Client: The target is a putative pre-16S rRNA nuclease from Actinomycetota, possibly just one domain of it. The site spans loops, helices and strands.

The target sequence is: MEEKNQQSPTVNGPLMGLDIGKVRIGVALSDLSHILASPHATIMRTSDEGAIDEILQVVREKKVVGIVAGIPKSLKAHNAIAQEQTEEFLDKLAEKTNIQIIGVDERFTTVLAAQQLRALGHDSRSMKSKIDATAAAGILQSYLDSHDHIQ

The starting design, a 70-residue minibinder, is: SEEEERRRYREYRAIMRELLRRLIVEFREGGISEAELRRRAEELAEKYFPGKPEYQRLFRNALDDVAFNQ

A model of the two together, with the target as the first chain:
């Protein structure tokens, strides 16, 4: 998927990272200077409309100026469905906000969230919730590190 | 040169990111107080960004944002 705008937002405000799964969506936020991405929340994807409403509530409350979303691109054809479903969700989100949405290729993010959380002693139930938000932070952090522009 | 300036900024930014990550872990997991967090942030700002008040301010502002506004 190719987004219309590949540049970082120029308005001061945090960026949001999204890890869009079938059941849950991980949400991360950056600081205002775009240095550190941190896990923020996990949203249950009971419906796309409800999940989008929750995302946009965070956007309004935290004054988010841009959204970075992971795209599950694959070298194997059987994963094309996940990519299509994610892009479809992002199209619906884009219809309901003027915030720029940037899709990034997840294949090259450095997120080892499950291994890191397991090493810290988290059990499997608490780990699922933290994995999603941690994965979103990894996606966002990779974007921030690649787009460290001074304007 | 402009390339050297961008490289220097990237180096300082990477240092800020790692210091922020460690401080936030200590704050949220280690139970240090807000006052102790700010004291350590001032110490780190002077240690890693000596003579660079713009980077010291950037670091402190980013910490406040992550620690208290998220």
């Amino acid at each position: 998927m190719e987004e219309k705008n590949q540049q970082s937002p120029t308005v001061n405000g945090p960026l949001m990272g999204l890890d869009i799964g079938k059941v849950r969506i991980g949400v991360a936020l950056s600081d205002l200077s775009h240095i550190l991405a941190s896990p923020h929340a996990t949203i249950m994807r009971t419906s796309d409309e409800g999940a989008i409403d929750e995302i946009l509530q965070v956007v309004r409350e935290k004054k988010v100026v841009g959204i970075v979303a992971g795209i599950p691109k694959s070298l194997k054809a059987h994963n094309a469905i996940a990519q299509e479903q994610t892009e479809e969700f992002l199209d619906k989100l884009a219809e309901k906000t003027n915030i720029q949405i940037i899709g990034v290729d997840e294949r090259f993010t450095t997120v080892l969230a499950a291994q890191q959380l397991r090493a810290l002693g988290h059990d499997s139930r608490s780990m699922k919730s933290k994995i999603d938000a941690t994965a979103a932070a990894g996606i966002l952090q990779s974007y921030l590190d690649s787009h460290d522009h001074i304007q | 040169s402009e390339e050297e300036e961008r490289r220097r900024y990237r180096e300082y930014r990477a240092i800020m990111r790692e210091l922020l990550r460690r401080l936030i872990v200590e704050f949220r997991e280690g139970g240090i107080s807000e006052a102790e967090l700010r004291r350590r942030a001032e110490e780190l700002a002077e240690k890693y960004f000596p003579g660079k008040p713009e980077y010291q301010r950037l670091f402190r502002n980013a910490l406040d944002d992550v620690a208290f506004n998220q």

Consultant: The structures and binding changes here all come from computer prediction, with no lab measurement. Each trial mutates the binder and is compared with the best design so far.

Client: The first trial takes arginine 21 to phenylalanine and alanine 62 to leucine. Arg21, in helix 1, rests on target Leu36, and Ala62, in helix 3, on target Asp31. Does predicted binding rise?

Consultant: No, it falls sharply, and no reliable complex emerges. Leucine may be too bulky beside target Asp31, but either mutation could be responsible.

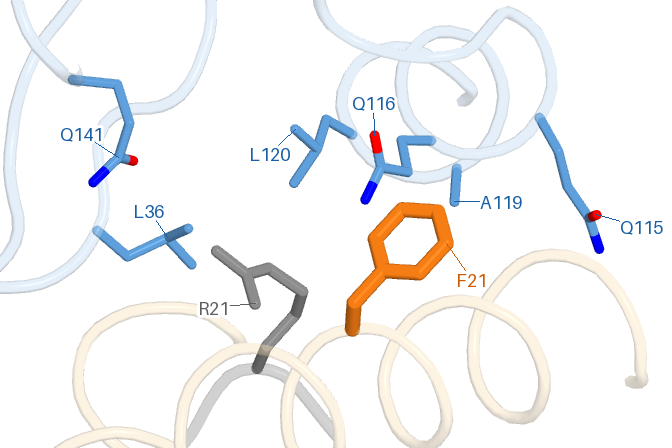
Arginine 21 to phenylalanine near target Leu36 and Gln116, with the old side chain gray, the new one orange and target residues blue. These views use one predicted model apiece and draw its polar contacts as dashes; some don't hold up in repeat predictions, and the text doesn't count them.

Client: Take alanine 62 to leucine with aspartate 65 to arginine. Both old residues touch target Asp31, and Asp65 also hydrogen-bonds to target Leu32's backbone. Is this variant predicted to bind worse?

Consultant: Yes, much worse, with no dependable placement. Arginine should relieve the repulsion between the aspartates, so suspicion falls on the recurring leucine.

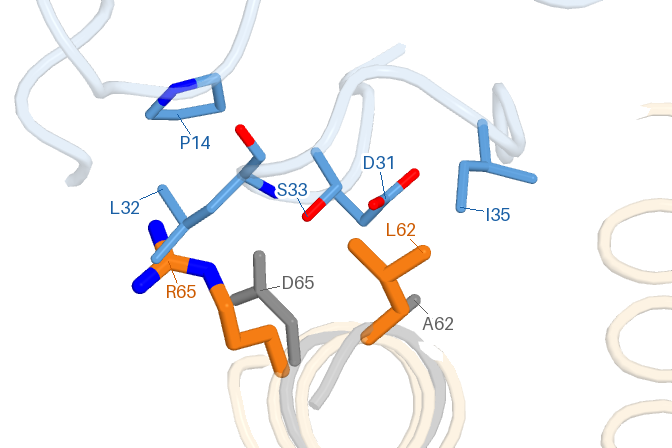
Aspartate 65 to arginine and alanine 62 to leucine, overlaid on the earlier pose near target Asp31 and Leu32.

Client: Now arginine 10 to asparagine, where helix 1 meets target Asp148, and aspartate 65 to tyrosine, beside target Asp31 and Leu32. Tighter or looser in the prediction?

Consultant: Far tighter, and both mutations carry forward. Binder Asn10 adds hydrogen bonds to target His149. Tyr65 loses the backbone hydrogen bond but still covers target Asp31 and Leu32, without a repelling charge. Either mutation could explain the gain.

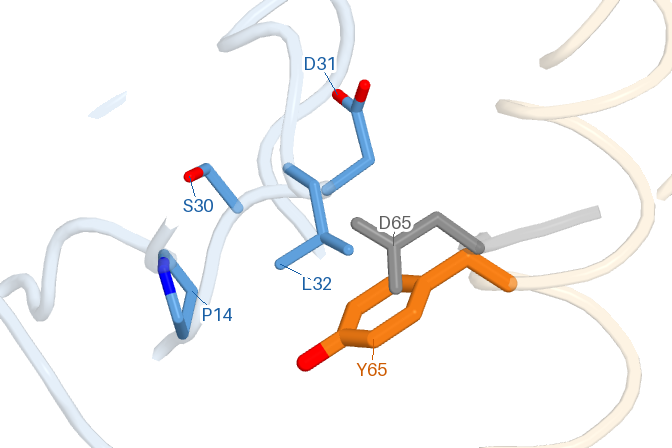
Aspartate 65 to tyrosine beside target Asp31 and Leu32.

Client: Glu29 ends up against target His122, and Val66 against target Asp31 and Leu36. Do glutamate 29 to glutamine and valine 66 to isoleucine improve or worsen modelled binding?

Consultant: They improve it, and both stay. Their partners are unchanged, though isoleucine may fill the space better. Binder Arg21 also gains contact with target Leu112, Gln116 and Leu120.

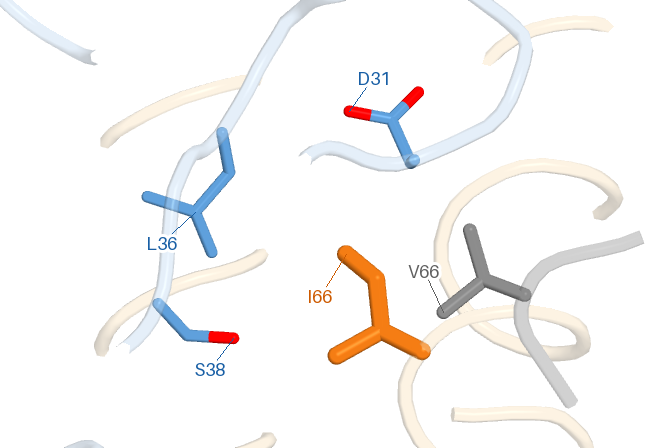
Valine 66 to isoleucine near target Asp31 and Leu36.

Client: Does predicted binding rise after arginine 21 to isoleucine, at those new contacts, and alanine 62 to lysine, against target Asp31?

Consultant: No, it drops steeply, leaving the pose uncertain. Lysine could complement the aspartate, so its size, or losing arginine's reach, may matter more.

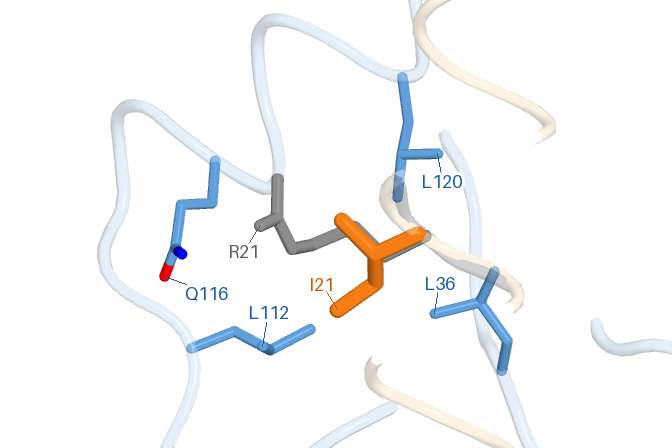
Arginine 21 to isoleucine, overlaid on the earlier pose near target Leu112, Gln116 and Leu120.

Client: Arg17 forms a salt bridge with target Asp145, and Arg21 lies along target Gln116. Is a variant with arginine 17 to tyrosine and arginine 21 to histidine expected to bind worse?

Consultant: Yes, far worse. His21 hydrogen-bonds to target Gln116's backbone, and Tyr17 touches target Leu36 and Gln141. Losing position 17's salt bridge is a plausible cost, even though binder Arg13 picks one up.

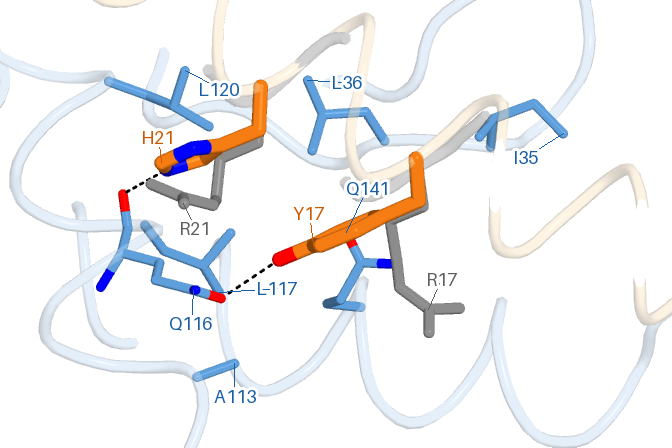
Arginine 17 to tyrosine and arginine 21 to histidine near target Leu36, Gln116 and Gln141.

Client: Consider glutamate 34 to aspartate, in helix 2 without a stable contact, and alanine 62 to leucine, against target Asp31. Is modelled binding tighter or looser?

Consultant: Much looser, with no trustworthy pose. The helix 2 mutation is conservative, which again suggests crowding at position 62.

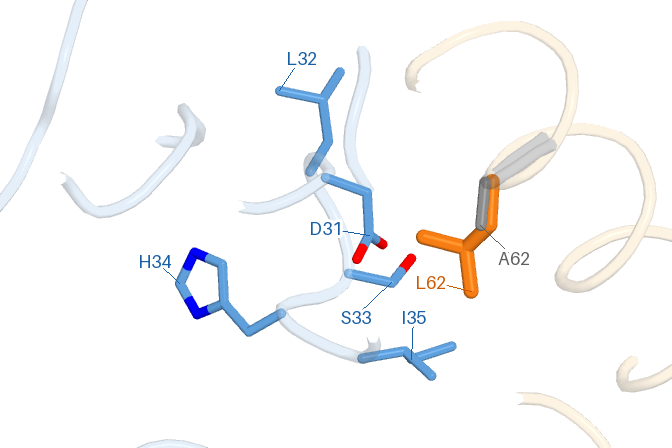
Alanine 62 to leucine, overlaid on the earlier pose near target Asp31 and Ser33.

Client: What about arginine 17 to glutamate, at the bridge to target Asp145, and asparagine 61 to histidine, which only grazes target Glu2? Do they improve or worsen predicted binding?

Consultant: They worsen it greatly, and the placement becomes unreliable. Glutamate probably turns attraction to that aspartate into repulsion.

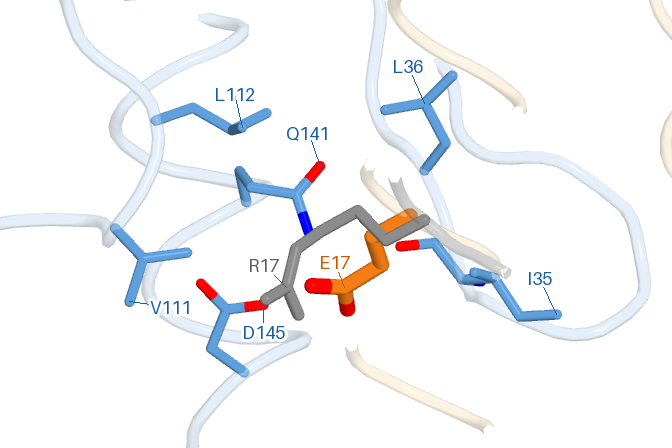
Arginine 17 to glutamate, overlaid on the earlier pose near target Gln141 and Asp145.

Client: Gln29 touches target His122, while Arg57 has no lasting partner. Does computed binding rise after glutamine 29 to glutamate and arginine 57 to glutamate?

Consultant: No, it falls. Neither glutamate holds a contact, and binder Arg21 leaves its helical patch. This hints that neutral Gln29 helps, although both mutations make the binder more negative.

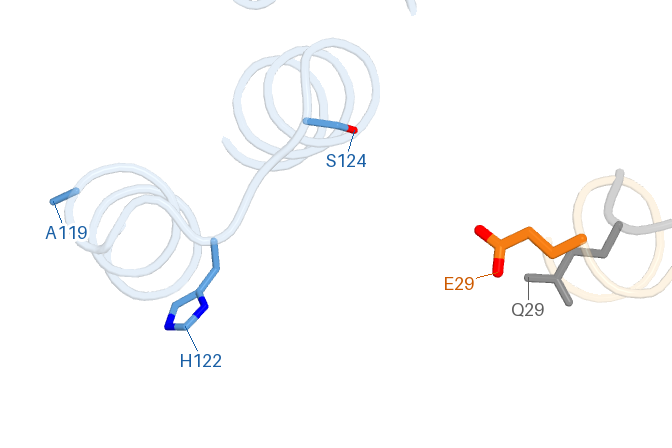
Glutamine 29 to glutamate near target His122.

Client: Take arginine 17 to tyrosine, at target Asp145, with phenylalanine 27 to leucine, against target Arg125. Is this predicted to bind worse?

Consultant: Yes, considerably, and no convincing complex forms. Losing the salt bridge's positive charge, a ring against arginine, or both could account for it.

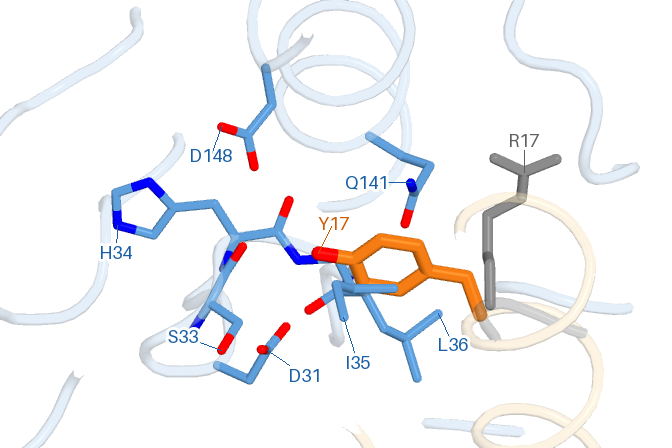
Arginine 17 to tyrosine, overlaid on the earlier pose near target Leu36 and Gln141.

Client: Glu18 brushes target Leu112 and Gln116, and Ile24 sits on target Leu120. Is predicted binding tighter or looser after glutamate 18 to aspartate and isoleucine 24 to valine?

Consultant: Neither, really, so the best design so far stands. Asp18 gives up a marginal contact, and Val24 still reaches target Leu120, apparently well enough.

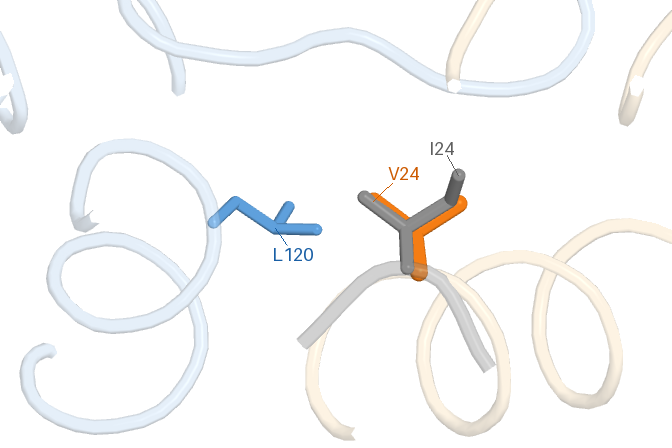
Isoleucine 24 to valine beside target Leu120.

Client: Arg13 hydrogen-bonds to target His34's backbone, and terminal Gln70 to the backbone of target Leu29 and Ser30. Do arginine 13 to tyrosine and glutamine 70 to leucine improve or worsen expected binding?

Consultant: They worsen it sharply, and the binder shifts. Tyr13 touches target Ile35 and Leu70 touches target Leu29, but the hydrogen bonds that probably anchored these positions are gone.

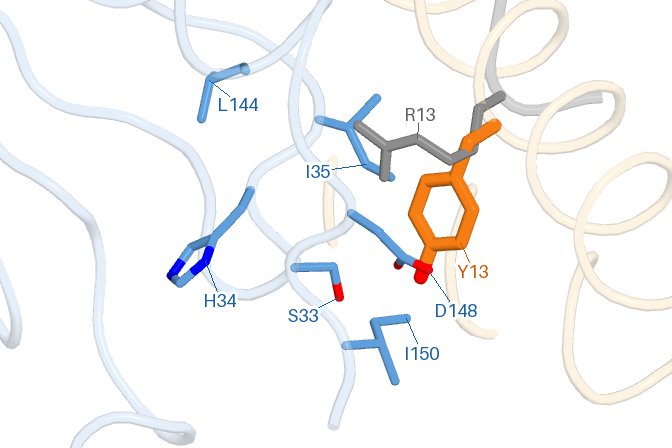
Arginine 13 to tyrosine near target His34 and Ile35.

Client: Does modelled binding rise after arginine 21 to glutamate, beside target Gln116 and Leu120, and leucine 58 to tyrosine, against target Ser33?

Consultant: No, it falls a long way. Both new side chains only skim the target, and binder Phe27 loses target Arg125, suggesting a poorer fit overall.

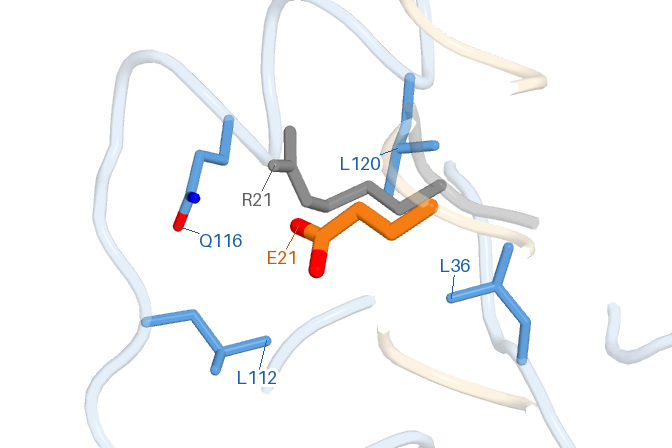
Arginine 21 to glutamate near target Gln116 and Leu120.

Client: Now arginine 21 to tyrosine, at that same patch, and arginine 28 to histidine. Arg28 touches target Asp123 and hydrogen-bonds to target Leu120's backbone. Is the variant predicted to bind worse?

Consultant: Yes, it is worse. Tyr21 loses target Leu112, while His28 and binder Val25 both lose target Leu120. Thinner coverage of these leucines may be the cause.

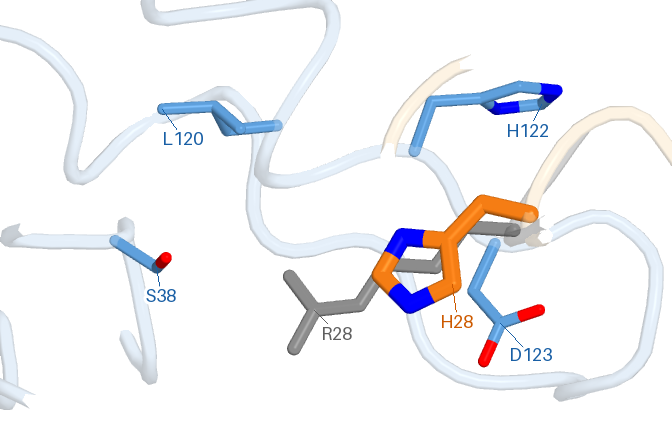
Arginine 28 to histidine near target Leu120 and Asp123.

Client: Take arginine 28 to phenylalanine, by target Leu120 and Asp123, and leucine 58 to isoleucine, on target Ser33. Tighter or looser in the prediction?

Consultant: Tighter, and both carry forward. Phe28 lies against target Leu120, Asp123 and Arg125, keeping its backbone hydrogen bonds to target Ser124. Ile58 switches to target Gln151. A nonpolar ring plausibly suits that leucine and arginine, but neither mutation is isolated.

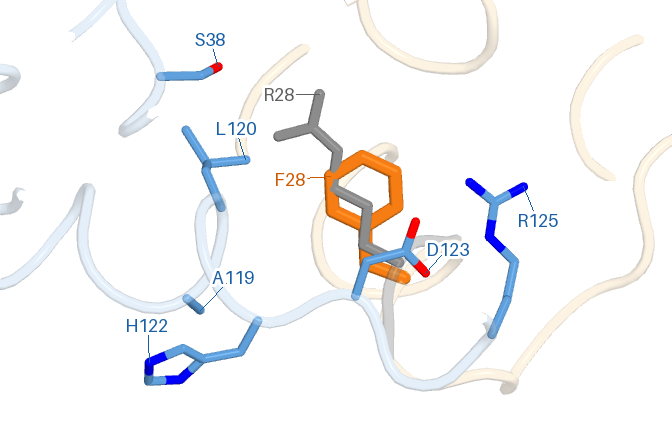
Arginine 28 to phenylalanine near target Leu120, Asp123 and Arg125.

Client: Tyr65 covers target Asp31 and Leu32, and Gln70 hydrogen-bonds to target Ser30. Do tyrosine 65 to lysine and glutamine 70 to leucine improve or worsen computed binding?

Consultant: They worsen it greatly. The lysine loses target Leu32 and approaches target Lys62, a likely repulsion, while Leu70 keeps no stable contact.

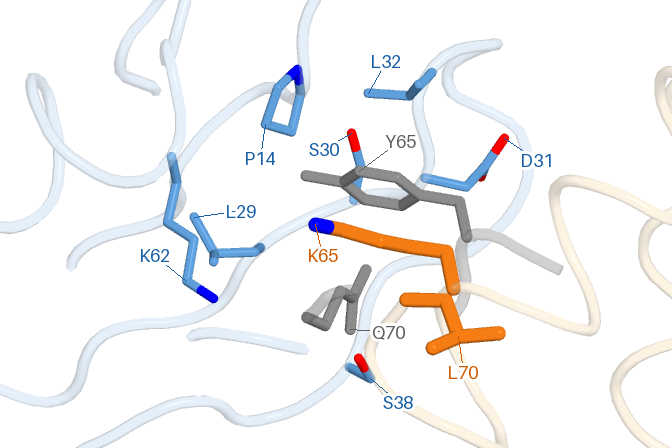
Tyrosine 65 to lysine and glutamine 70 to leucine near target Ser30, Asp31 and Lys62.

Client: Does predicted binding rise after arginine 17 to aspartate, opposite target Asp145, and glutamine 70 to methionine, at target Ser30?

Consultant: No, it plunges, with no reliable pose. Aspartate probably repels its neighbor, and methionine lacks glutamine's hydrogen-bonding amide.

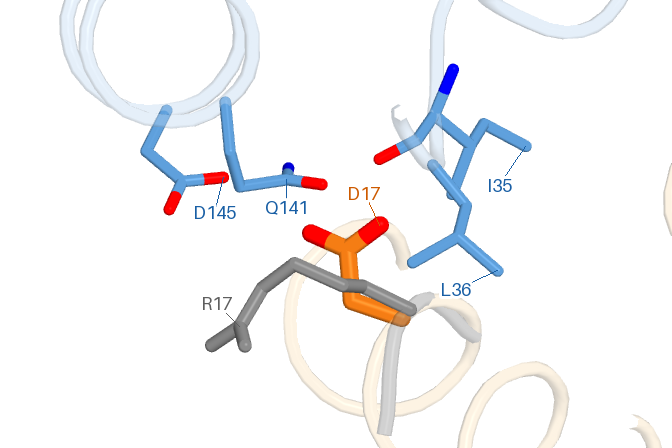
Arginine 17 to aspartate, overlaid on the earlier pose near target Gln141 and Asp145.

Client: Arg13 now hydrogen-bonds to target Ser33, His34 and His149, and Tyr65 covers target Asp31 and Leu32. Is a variant with arginine 13 to tyrosine and tyrosine 65 to aspartate expected to bind worse?

Consultant: Yes, far worse, and it docks differently. Tyr13 touches only target Ile150, and Asp65 again faces target Asp31. Lost hydrogen bonds and restored repulsion could both contribute.

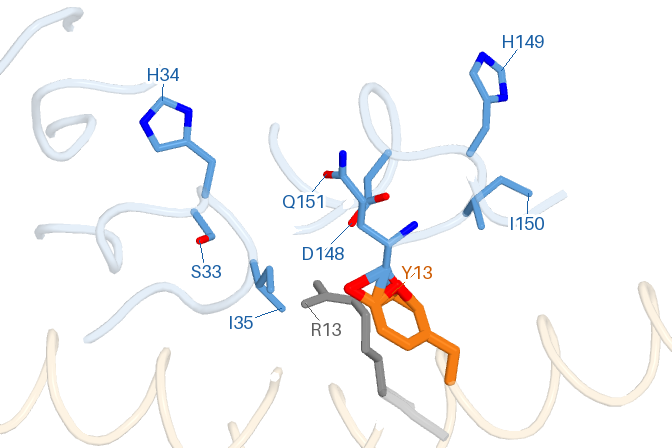
Arginine 13 to tyrosine near target His34, His149 and Ile150.

Client: Which design is best overall?

Consultant: The one carrying Asn10, Phe28, Gln29, Ile58, Tyr65 and Ile66. It is predicted to bind far better than the start, with a confidently modelled interface.

Its sequence is: SEEEERRRYNEYRAIMRELLRRLIVEFFQGGISEAELRRRAEELAEKYFPGKPEYQRIFRNALDYIAFNQ

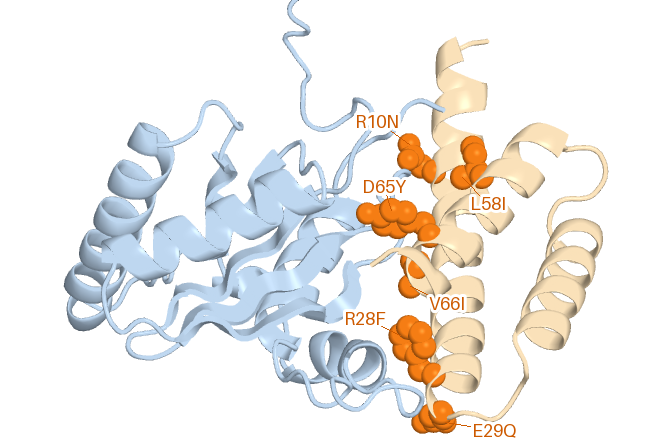
The final complex, with the target pale blue, the binder pale orange and side chains differing from the start as orange spheres.

Client: What does this target want from a binder?

Consultant: Along binder helix 1, the predictions favor Asn10 bonding to target His149, Arg13 bonding to the backbone of target Ser33 and His34, and Arg17 pairing with target Asp145. They favor long Arg21 against target Leu36 and Gln116, isoleucine or valine at 24 on target Leu120, rings at 27 and 28 against target Arg125, and tentatively neutral Gln29.

In helix 3 and the tail, they favor Ile58 by target Gln151, small Ala62 and uncharged, aromatic Tyr65 over target Asp31, nonpolar Ile66 on target Leu36, and Gln70's amide at target Ser30. They disfavor bulk at 62, charge at 65, nonpolar replacements at 70, and giving up the arginines at 13, 17 and 21, especially for an acid at 17. Because every mutation comes paired with another, each preference remains an inference.